# Reading mutations in a minibinder against Csl4

The target was Csl4 from Schizosaccharomyces pombe, a component of the RNA-processing exosome complex. The site of interest was a surface of strands and loops that mixed hydrophobic, polar and charged side chains.

Target sequence: MNLVLPGQVVARGAPNGEGTVKRGDYIISTRTGIFDPEKNSVTYPRKVEETAVLPNVGSIVLARVSRINARQATVNISVVDDVCTKDEFQGVIHVQDIRATEKNKVKVQNSFRPGDIVRALVISLGDGSSYFLTTARNDLGVIFAQSSETGEQMFPVDYQHMQTKSGYTEMRKCAKPILDE

Starting binder, 90 residues with three helices: SKRLDELIEEASELAKEAVAIINQLKANPDLKELGKFVKAIMSQISQKFVDILEKLAELDEESEDLEDLDEEAIKKLLGYVEIYSEAGNN

In silico complex, binder last:
């Protein structure tokens, strides 16, 4: 299978086909797809299966944290109810929606950092520009993070901490299957 | 309405995140949820690259001088393609 990515050089010195452009002497893919060297084309066999899915109240979403401040984390939603979205949607997790308990002790910077991948629940369609989300359930929260100090990938060790393989620990609001302690 | 260098920077940042997640998936393949997120990110990156290439084609069609093309942005794009080549099996 000749899978190629956008921006990938696929040929030289030949006329380009569908899904490619010629830039100087290079033929460059403009899409993710299967390269056909006979036609110098890149096609994706099933583009029609993608649907435009919008977040809705009660949806479980996956999102990347784009920025934080003392009151909230702003996120970009890319998966809704296990379906990859065509466009990103903006979401906000307010500090009061991060945890169900000990809300007065919650700090945004100890829960999320830019670049984290978060599983969250849509609780409101928001203010027209951002969906309102919560992680105030044990199964919601950070599912992927890199250390802000070392750049190393981290793994959850409890509901408030993630750790690198080298032993460095940072605080995050971690997603867990079950928490009854 | 975005500029070319902004599109390239956004694509570069998304690619770095995708590579980090793909490396975690190689170490722990049972993390299916991260795989779905990577697929979504790859689709969004593909759209950014389409936008970038359409901008470059517009510049060529208008017979504009491409001397102002940012070499640092092109280097990021090329390095990004190399990173993608390692990650493209998801």
């Amino acid at each position: 299978m000749n899978l190629v990515l956008p921006g990938q050089v696929v040929a030289r010195g030949a006329p380009n086909g569908e899904g490619t452009v010629k830039r100087g002497d290079y033929i460059i893919s403009t899409r993710t797809g299967i390269f056909d060297p006979e036609k110098n084309s890149v096609t994706y066999p099933r583009k029609v299966e993608e649907t435009a899915v919008l977040p809705n109240v009660g949806s479980i979403v996956l999102a990347r944290v784009s920025r934080i401040n003392a009151r909230q984390a702003t996120v970009n939603i890319s998966v809704v109810d296990d379906v990859c979205t065509k466009d990103e949607f903006q979401g906000v997790i307010h500090v009061q929606d991060i945890r169900a308990t000990e809300k007065n002790k919650v700090k945004v910077q100890n829960s999320f950092r830019p670049g984290d991948i978060v599983r969250a629940l849509v609780i409101s369609l928001g203010d027209g520009s951002s969906y309102f989300l919560t992680t105030a359930r044990n199964d919601l929260g950070v599912i992927f993070a890199q250390s802000s100090e070392t750049g190393e990938q981290m793994f959850p060790v409890d509901y408030q901490h993630m750790q690198t393989k080298s032993g460095y620990t940072e605080m995050r609001k971690c997603a867990k299957p079950i928490l009854d302690e | 309405s975005k500029r070319l260098d902004e599109l390239i920077e956004e694509a570069s940042e998304l690619a770095k995140e995708a590579v980090a997640i793909i490396n975690q998936l190689k170490a722990n393949p049972d993390l299916k949820e991260l795989g779905k997120f990577v697929k979504a990110i790859m689709s969004q990156i593909s759209q950014k690259f389409v936008d970038i290439l359409e901008k470059l084609a517009e510049l060529d069609e208008e017979s504009e001088d491409l001397e102002d093309l940012d070499e640092e942005a092109i280097k990021k794009l090329l390095g990004y393609v190399e990173i993608y080549s390692e990650a493209g099996n998801n």

The effect of every mutation was judged from predicted complexes, so structures and outcomes alike were computed, not measured. Each design was made from, and compared with, the best sequence so far, called the baseline. The first baseline was the starting binder, which the model could not place reliably on the target.

## 1. E33I/S85L

E33I/S85L scored as poorly as the baseline and was dropped. It replaced polar side chains in helices 2 and 3 with hydrophobic ones. Such groups can help when buried against a partner, but neither sequence had a dependable placement from which to read contacts.

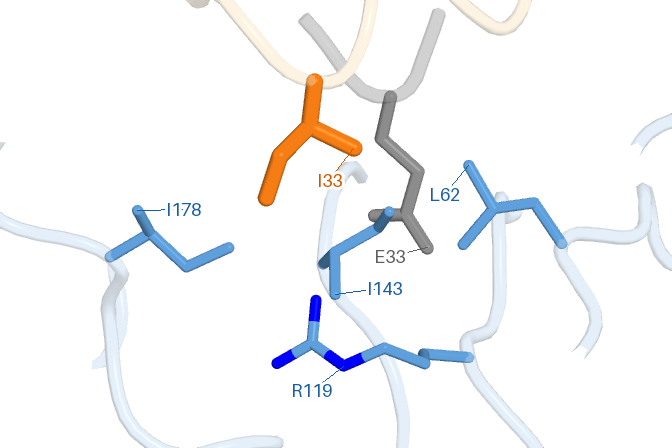
E33I near target L62, R119, I143 and I178 (blue), with the old binder laid onto the new pose, the old side chain gray and the new one orange. Dashes in these pictures mark polar contacts in a single prediction; the text goes by what most predictions agree on, which may be fewer bonds.

## 2. V81Q/G88V

V81Q/G88V left the binder no more likely to bind, by the model. In helix 3, a hydrophobic valine became polar and a flexible glycine gained a branched side chain. The placement remained uncertain, and neither mutation was kept.

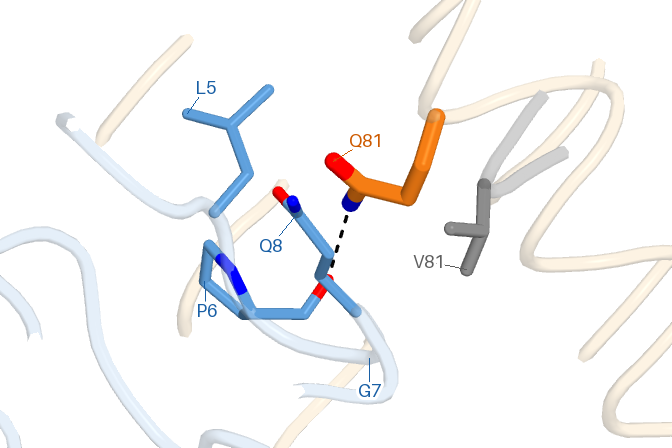
V81Q with target L5, P6, G7 and Q8.

## 3. Q24A/G88V

Q24A/G88V tied with the poorly scoring baseline and was set aside. Alanine generally suits a helix, but trimming this helix 1 glutamine, alongside the valine in helix 3, produced no trustworthy complex.

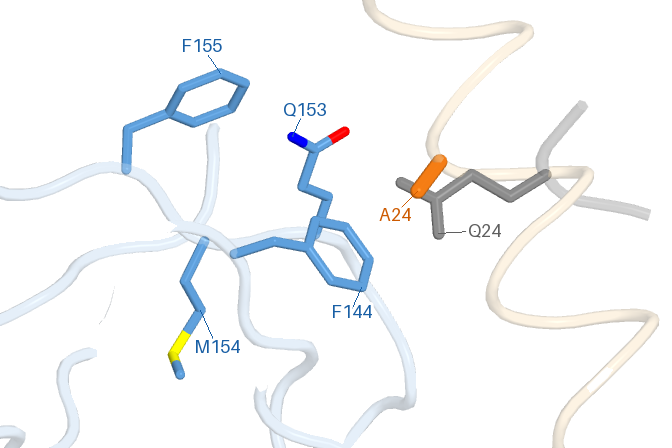
Q24A beside target F144, Q153, M154 and F155.

## 4. Q24W/V50Q

With Q24W/V50Q, the score stayed just as low. Helix 1 gained a large aromatic ring, while helix 2 traded a hydrophobic group for an amide. The model still could not settle on a binding mode, so the baseline stood.

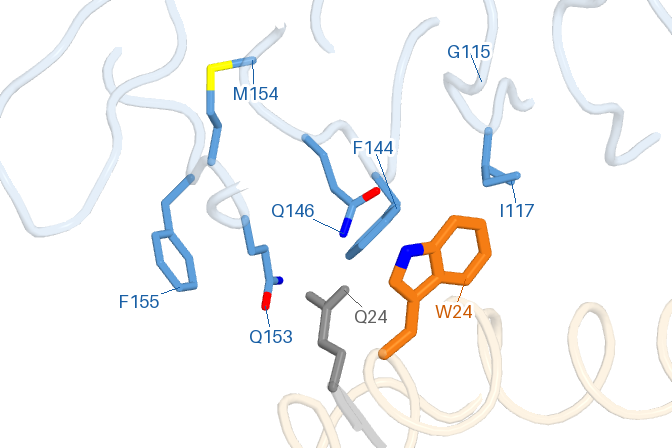
Q24W among target residues including I117, F144, Q146 and F155.

## 5. E17W/S85F

E17W/S85F scored level with the starting binder and was discarded. Aromatic side chains in helices 1 and 3 offered more surface to bury, yet no reliable interface formed.

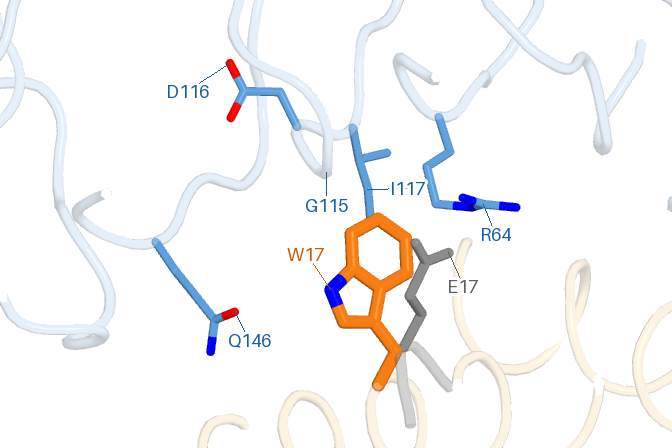
E17W near target R64, G115, D116, I117 and Q146.

## 6. F37I/L53H

By the model, F37I/L53H was as unlikely to bind as the baseline. Both mutations lay in helix 2, one removing an aromatic ring and the other making a hydrophobic position more polar. Neither was kept. A tie with so poor a baseline said little about the original residues, since any damage had little room to show.

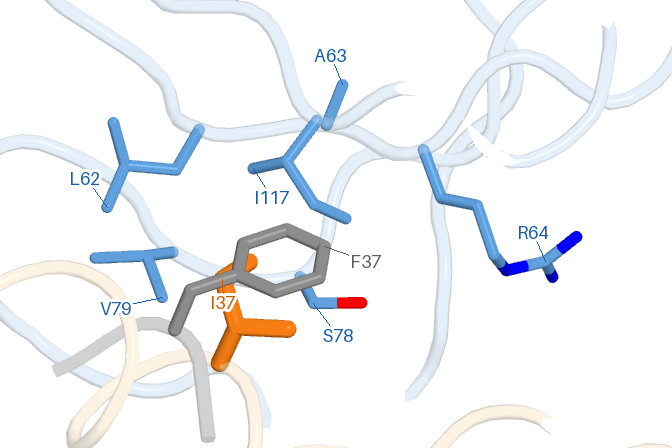
F37I with target L62, A63, R64, S78, V79 and I117.

## 7. S46G/D60E

S46G/D60E scored far above the baseline and replaced it. The binder now had a defined position, with G46 in helix 2 just grazing the target loop at P6 and G7. Binder E60, further along that helix, made no consistent target contact.

Glycine usually costs helix stability, but its lack of a side chain lets another backbone approach closely. Removing the serine may therefore have made room for the target loop. That remained an inference, because the mutations came together and the earlier placement was unknown.

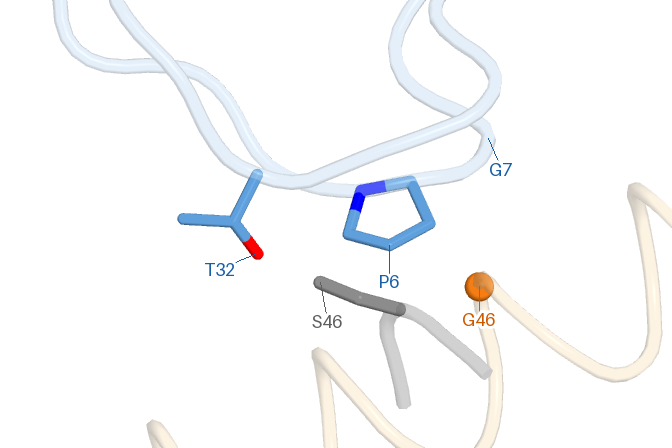
S46G beside target P6, G7 and T32.

## 8. I41E/M42F

I41E/M42F scored about the same as the new baseline and was not adopted. In helix 2, I41 had only brushed target R64, S78 and E88, whereas E41 lay against R64 and formed a salt bridge with it. Binder F42 rested on target L5, which the methionine had hardly reached.

Elsewhere, binder Q24 gained a hydrogen bond to target R64, but losses included the packing of binder L31 on target F144. Better-looking local contacts did not add up to a better prediction.

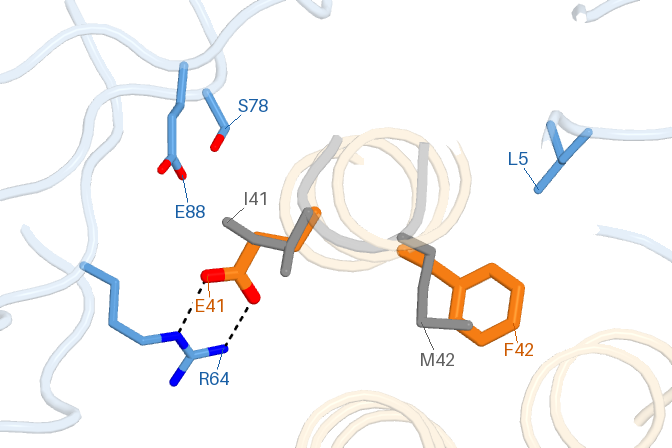
I41E/M42F with target L5, R64, S78 and E88.

## 9. Q44T/Q47M

Q44T/Q47M fell far below the baseline and was rejected. Binder Q44, in helix 2, had hydrogen-bonded to target T85, including its backbone. The shorter threonine made only glancing contact with target T85 and K86. Binder M47 packed against target P6 more fully than the glutamine had.

A plausible reading was that position 44 needed glutamine's reach and amide group to engage this loop, although harm from M47 could not be excluded.

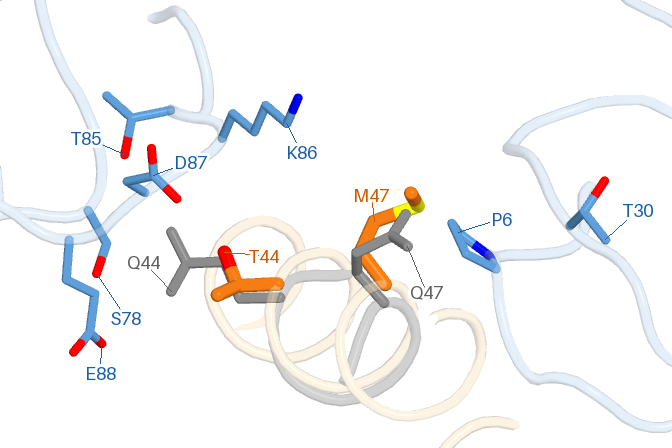
Q44T/Q47M near target residues including P6, T30, T85 and K86.

## 10. K36I/Y84H

K36I/Y84H made binding far less likely, by the model, and was dropped. In the baseline, K36 of helix 2 lay against target V79 and D82 and formed a salt bridge with the latter. Y84 of helix 3 hydrogen-bonded to the backbone of target P6 and rested on target G7.

The mutant could no longer be placed reliably. Isoleucine cannot form a salt bridge, and histidine lacks tyrosine's reach, so either change could have been responsible.

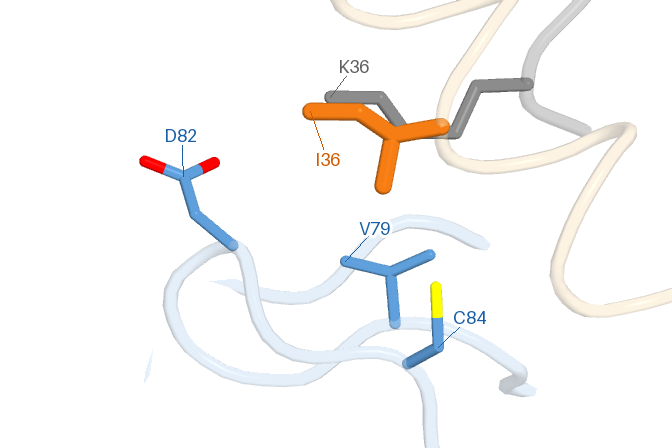
K36I with target V79, D82 and C84.

## 11. I41E/K55E

I41E/K55E scored slightly above the baseline, and both helix 2 mutations were carried forward. Binder E41 again replaced marginal contacts with a salt bridge to target R64, while position 55 had no lasting target contact before or after. Binder Q24 gained a hydrogen bond to target R64, and binder K36 gained one to the backbone of target D82, along with packing on target C84.

An acid suited the neighboring arginine, but I41E had brought no net gain in design 8. The small advantage could not be assigned to it alone.

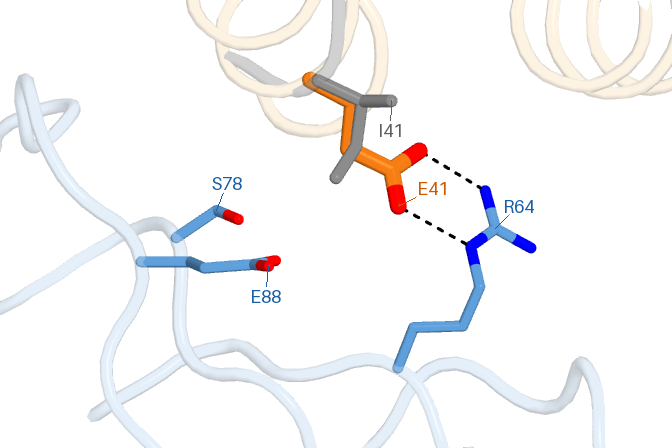
I41E near target R64, S78 and E88.

## 12. Q24W/E33M

Q24W/E33M was probably less likely to bind, by the model, and the baseline stayed. In helix 1, W24 packed against target I117 and F144 and retained a hydrogen bond to Q146, but lost the one glutamine had made to target R64. In helix 2, M33 still contacted target I143 but gave up the salt bridge to R119. Added hydrophobic contact apparently did not repay the lost polar interactions, though the decline itself was uncertain.

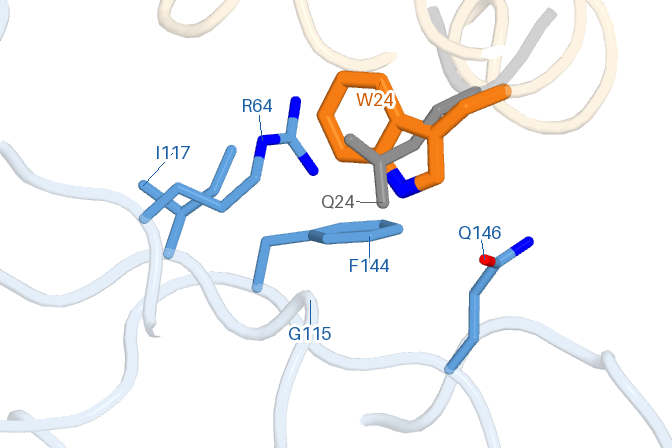
Q24W with target R64, G115, I117, F144 and Q146.

## 13. E10Q/L31N

E10Q/L31N left the score essentially unchanged and was not retained. Position 10, in helix 1, had no regular target partner in either form. The binder's loop residue L31 had leaned on target F144, while N31 only skimmed I143 and F144. This suggested that the leucine's hydrophobic contact was dispensable.

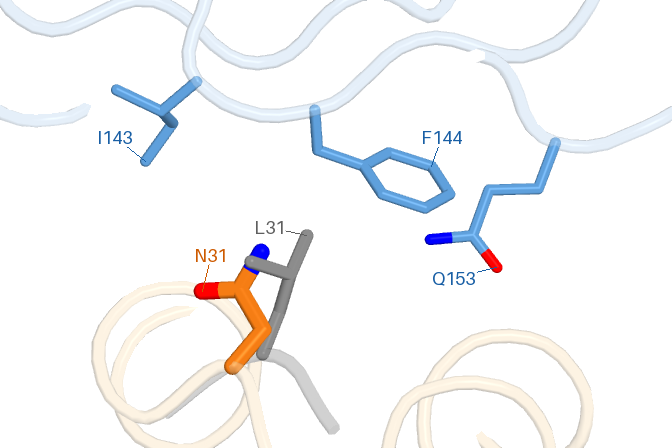
L31N beside target I143, F144 and Q153.

## 14. Q47D/E82V

Q47D/E82V scored below the baseline and was discarded. In helix 2, D47 turned faint contacts into packing on target P6 and a salt bridge to K86. In helix 3, V82 still lay against target Y26 but lost glutamate's hydrogen bond to it and the salt bridge to target R12.

The bridge from binder K48 to target E88 also disappeared. These losses may have outweighed the new charge pair.

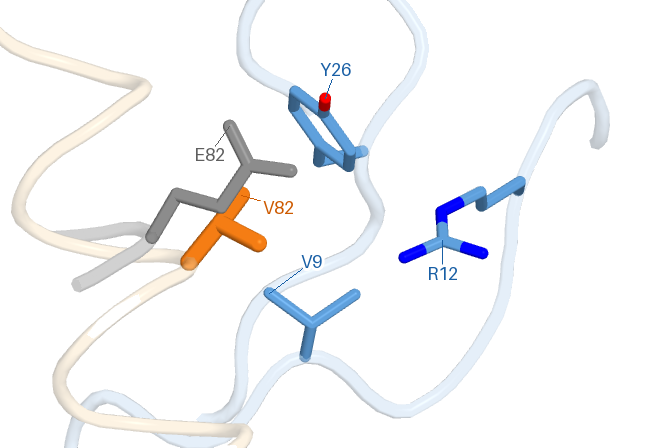
E82V with target V9, R12 and Y26.

## 15. L31Y/Y84Q

The model rated L31Y/Y84Q far less likely to bind, so it was rejected. In the binder loop, Y31 extended leucine's contact with target F144 to Q153 and F155. In helix 3, Q84 contacted target L5 and hydrogen-bonded to Q8, but lost tyrosine's bond to the P6 backbone and its packing on G7.

Binder V50 also lost its packing on target P6, as did binder L53 on target R23 and I28. This second large drop on replacing Y84 pointed to that tyrosine, although neither design changed it alone.

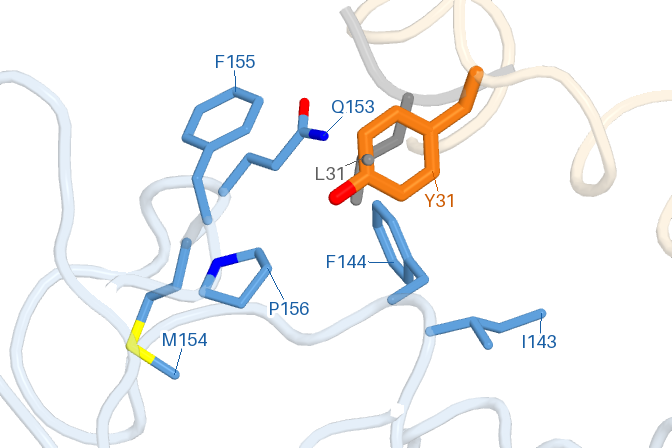
L31Y among target residues including F144, Q153 and F155.

## 16. V38A/E82K

V38A/E82K came in below the baseline and was not kept. Position 38, in helix 2, had no persistent target contact as valine or alanine. Binder K82 preserved packing on target Y26 but lost the hydrogen bond, and put a positive charge near target R12 where a salt bridge had been. Together with design 14, this suggested a preference for glutamate at position 82, whose polar contacts neither valine nor lysine reproduced.

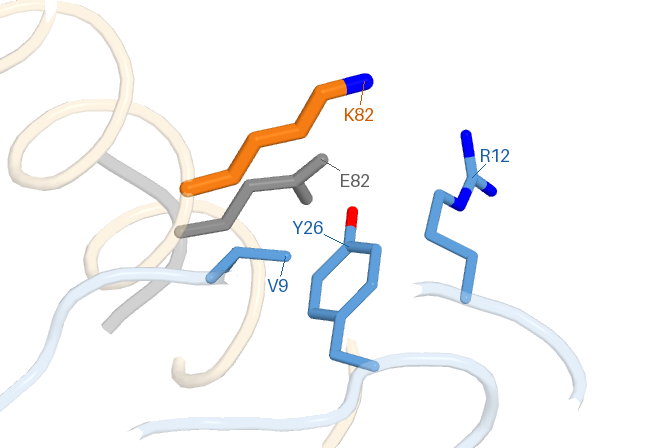
E82K near target V9, R12 and Y26.

## 17. L31Q/K36E

L31Q/K36E roughly matched the baseline, which remained in place. The binder's loop residue Q31 kept contact with target F144 and added hydrogen bonds to Q153 and the I143 backbone. In helix 2, E36 lost lysine's contacts with target D82 and only grazed C84.

The two effects may have cancelled, or both may have been small. Tolerance of a charge reversal at position 36 made Y84H the likelier cause of the drop in design 10.

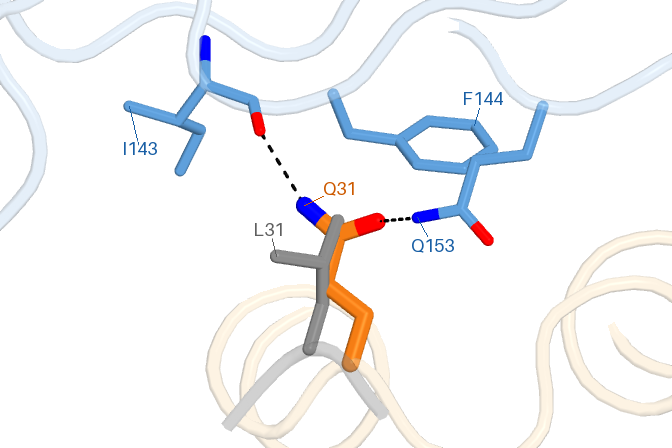
L31Q with target I143, F144 and Q153.

## 18. E10Q/V38L

E10Q/V38L edged slightly above the baseline and was kept. Position 10 in helix 1 again made no consistent target contact. In helix 2, the longer L38 just reached target R64 and I117, which valine had not, and neighboring F37 gained packing on target V79. Some contacts were lost, including the hydrogen bond from binder Q24 to target Q146.

A snugger fit around F37 was a possible explanation, but the contacts did not clearly account for the gain.

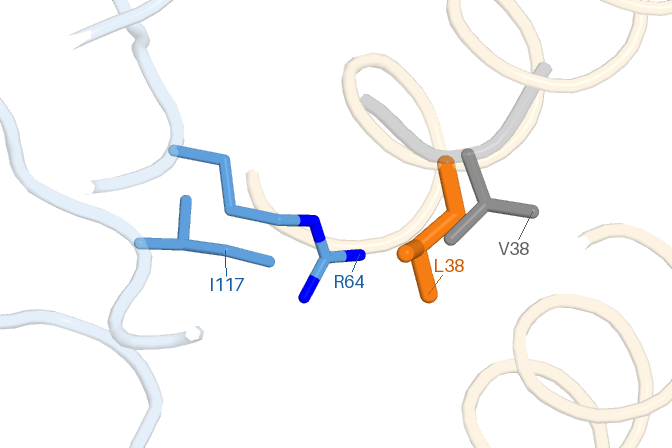
V38L beside target R64 and I117.

## The final design and what the target favored

Design 18 was the best overall, carrying E10Q/V38L/I41E/S46G/K55E/D60E. It scored far above the starting binder, and its interface was predicted with moderate confidence.

Final sequence: SKRLDELIEQASELAKEAVAIINQLKANPDLKELGKFLKAEMSQIGQKFVDILEELAELEEESEDLEDLDEEAIKKLLGYVEIYSEAGNN

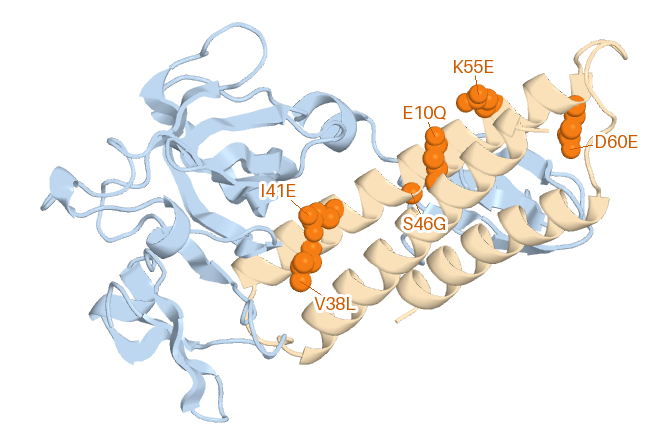
The whole final complex, with the target pale blue, the binder pale orange and side chains that differ from the start as orange spheres.

The predictions favored a close fit around the target's P6 and G7 loop. Glycine at binder position 46 arrived with the only large gain, and both designs that replaced binder Y84, with its hydrogen bond to the loop's backbone, scored far lower.

Along helix 2, they favored glutamine at 44 for hydrogen bonds to target T85 and, more tentatively, glutamates at 33 and 41 opposite target R119 and R64. Binder F37 filled a patch that included target L62, V79 and I117, while binder V50 and L53 covered target P6 and I28, respectively. Support for these hydrophobic residues came from the modelled structure alone. On the flanking helices, the predictions leaned toward glutamine at 24, near target R64, and glutamate at 82, near target Y26 and R12. Binder position 31 tolerated polar replacements.

The predictions argued against shortening binder Q44, replacing Y84, placing a positive charge beside target R12, or trading matched polar contacts for hydrophobic bulk. Because every design paired its mutations, each of these preferences remained an inference.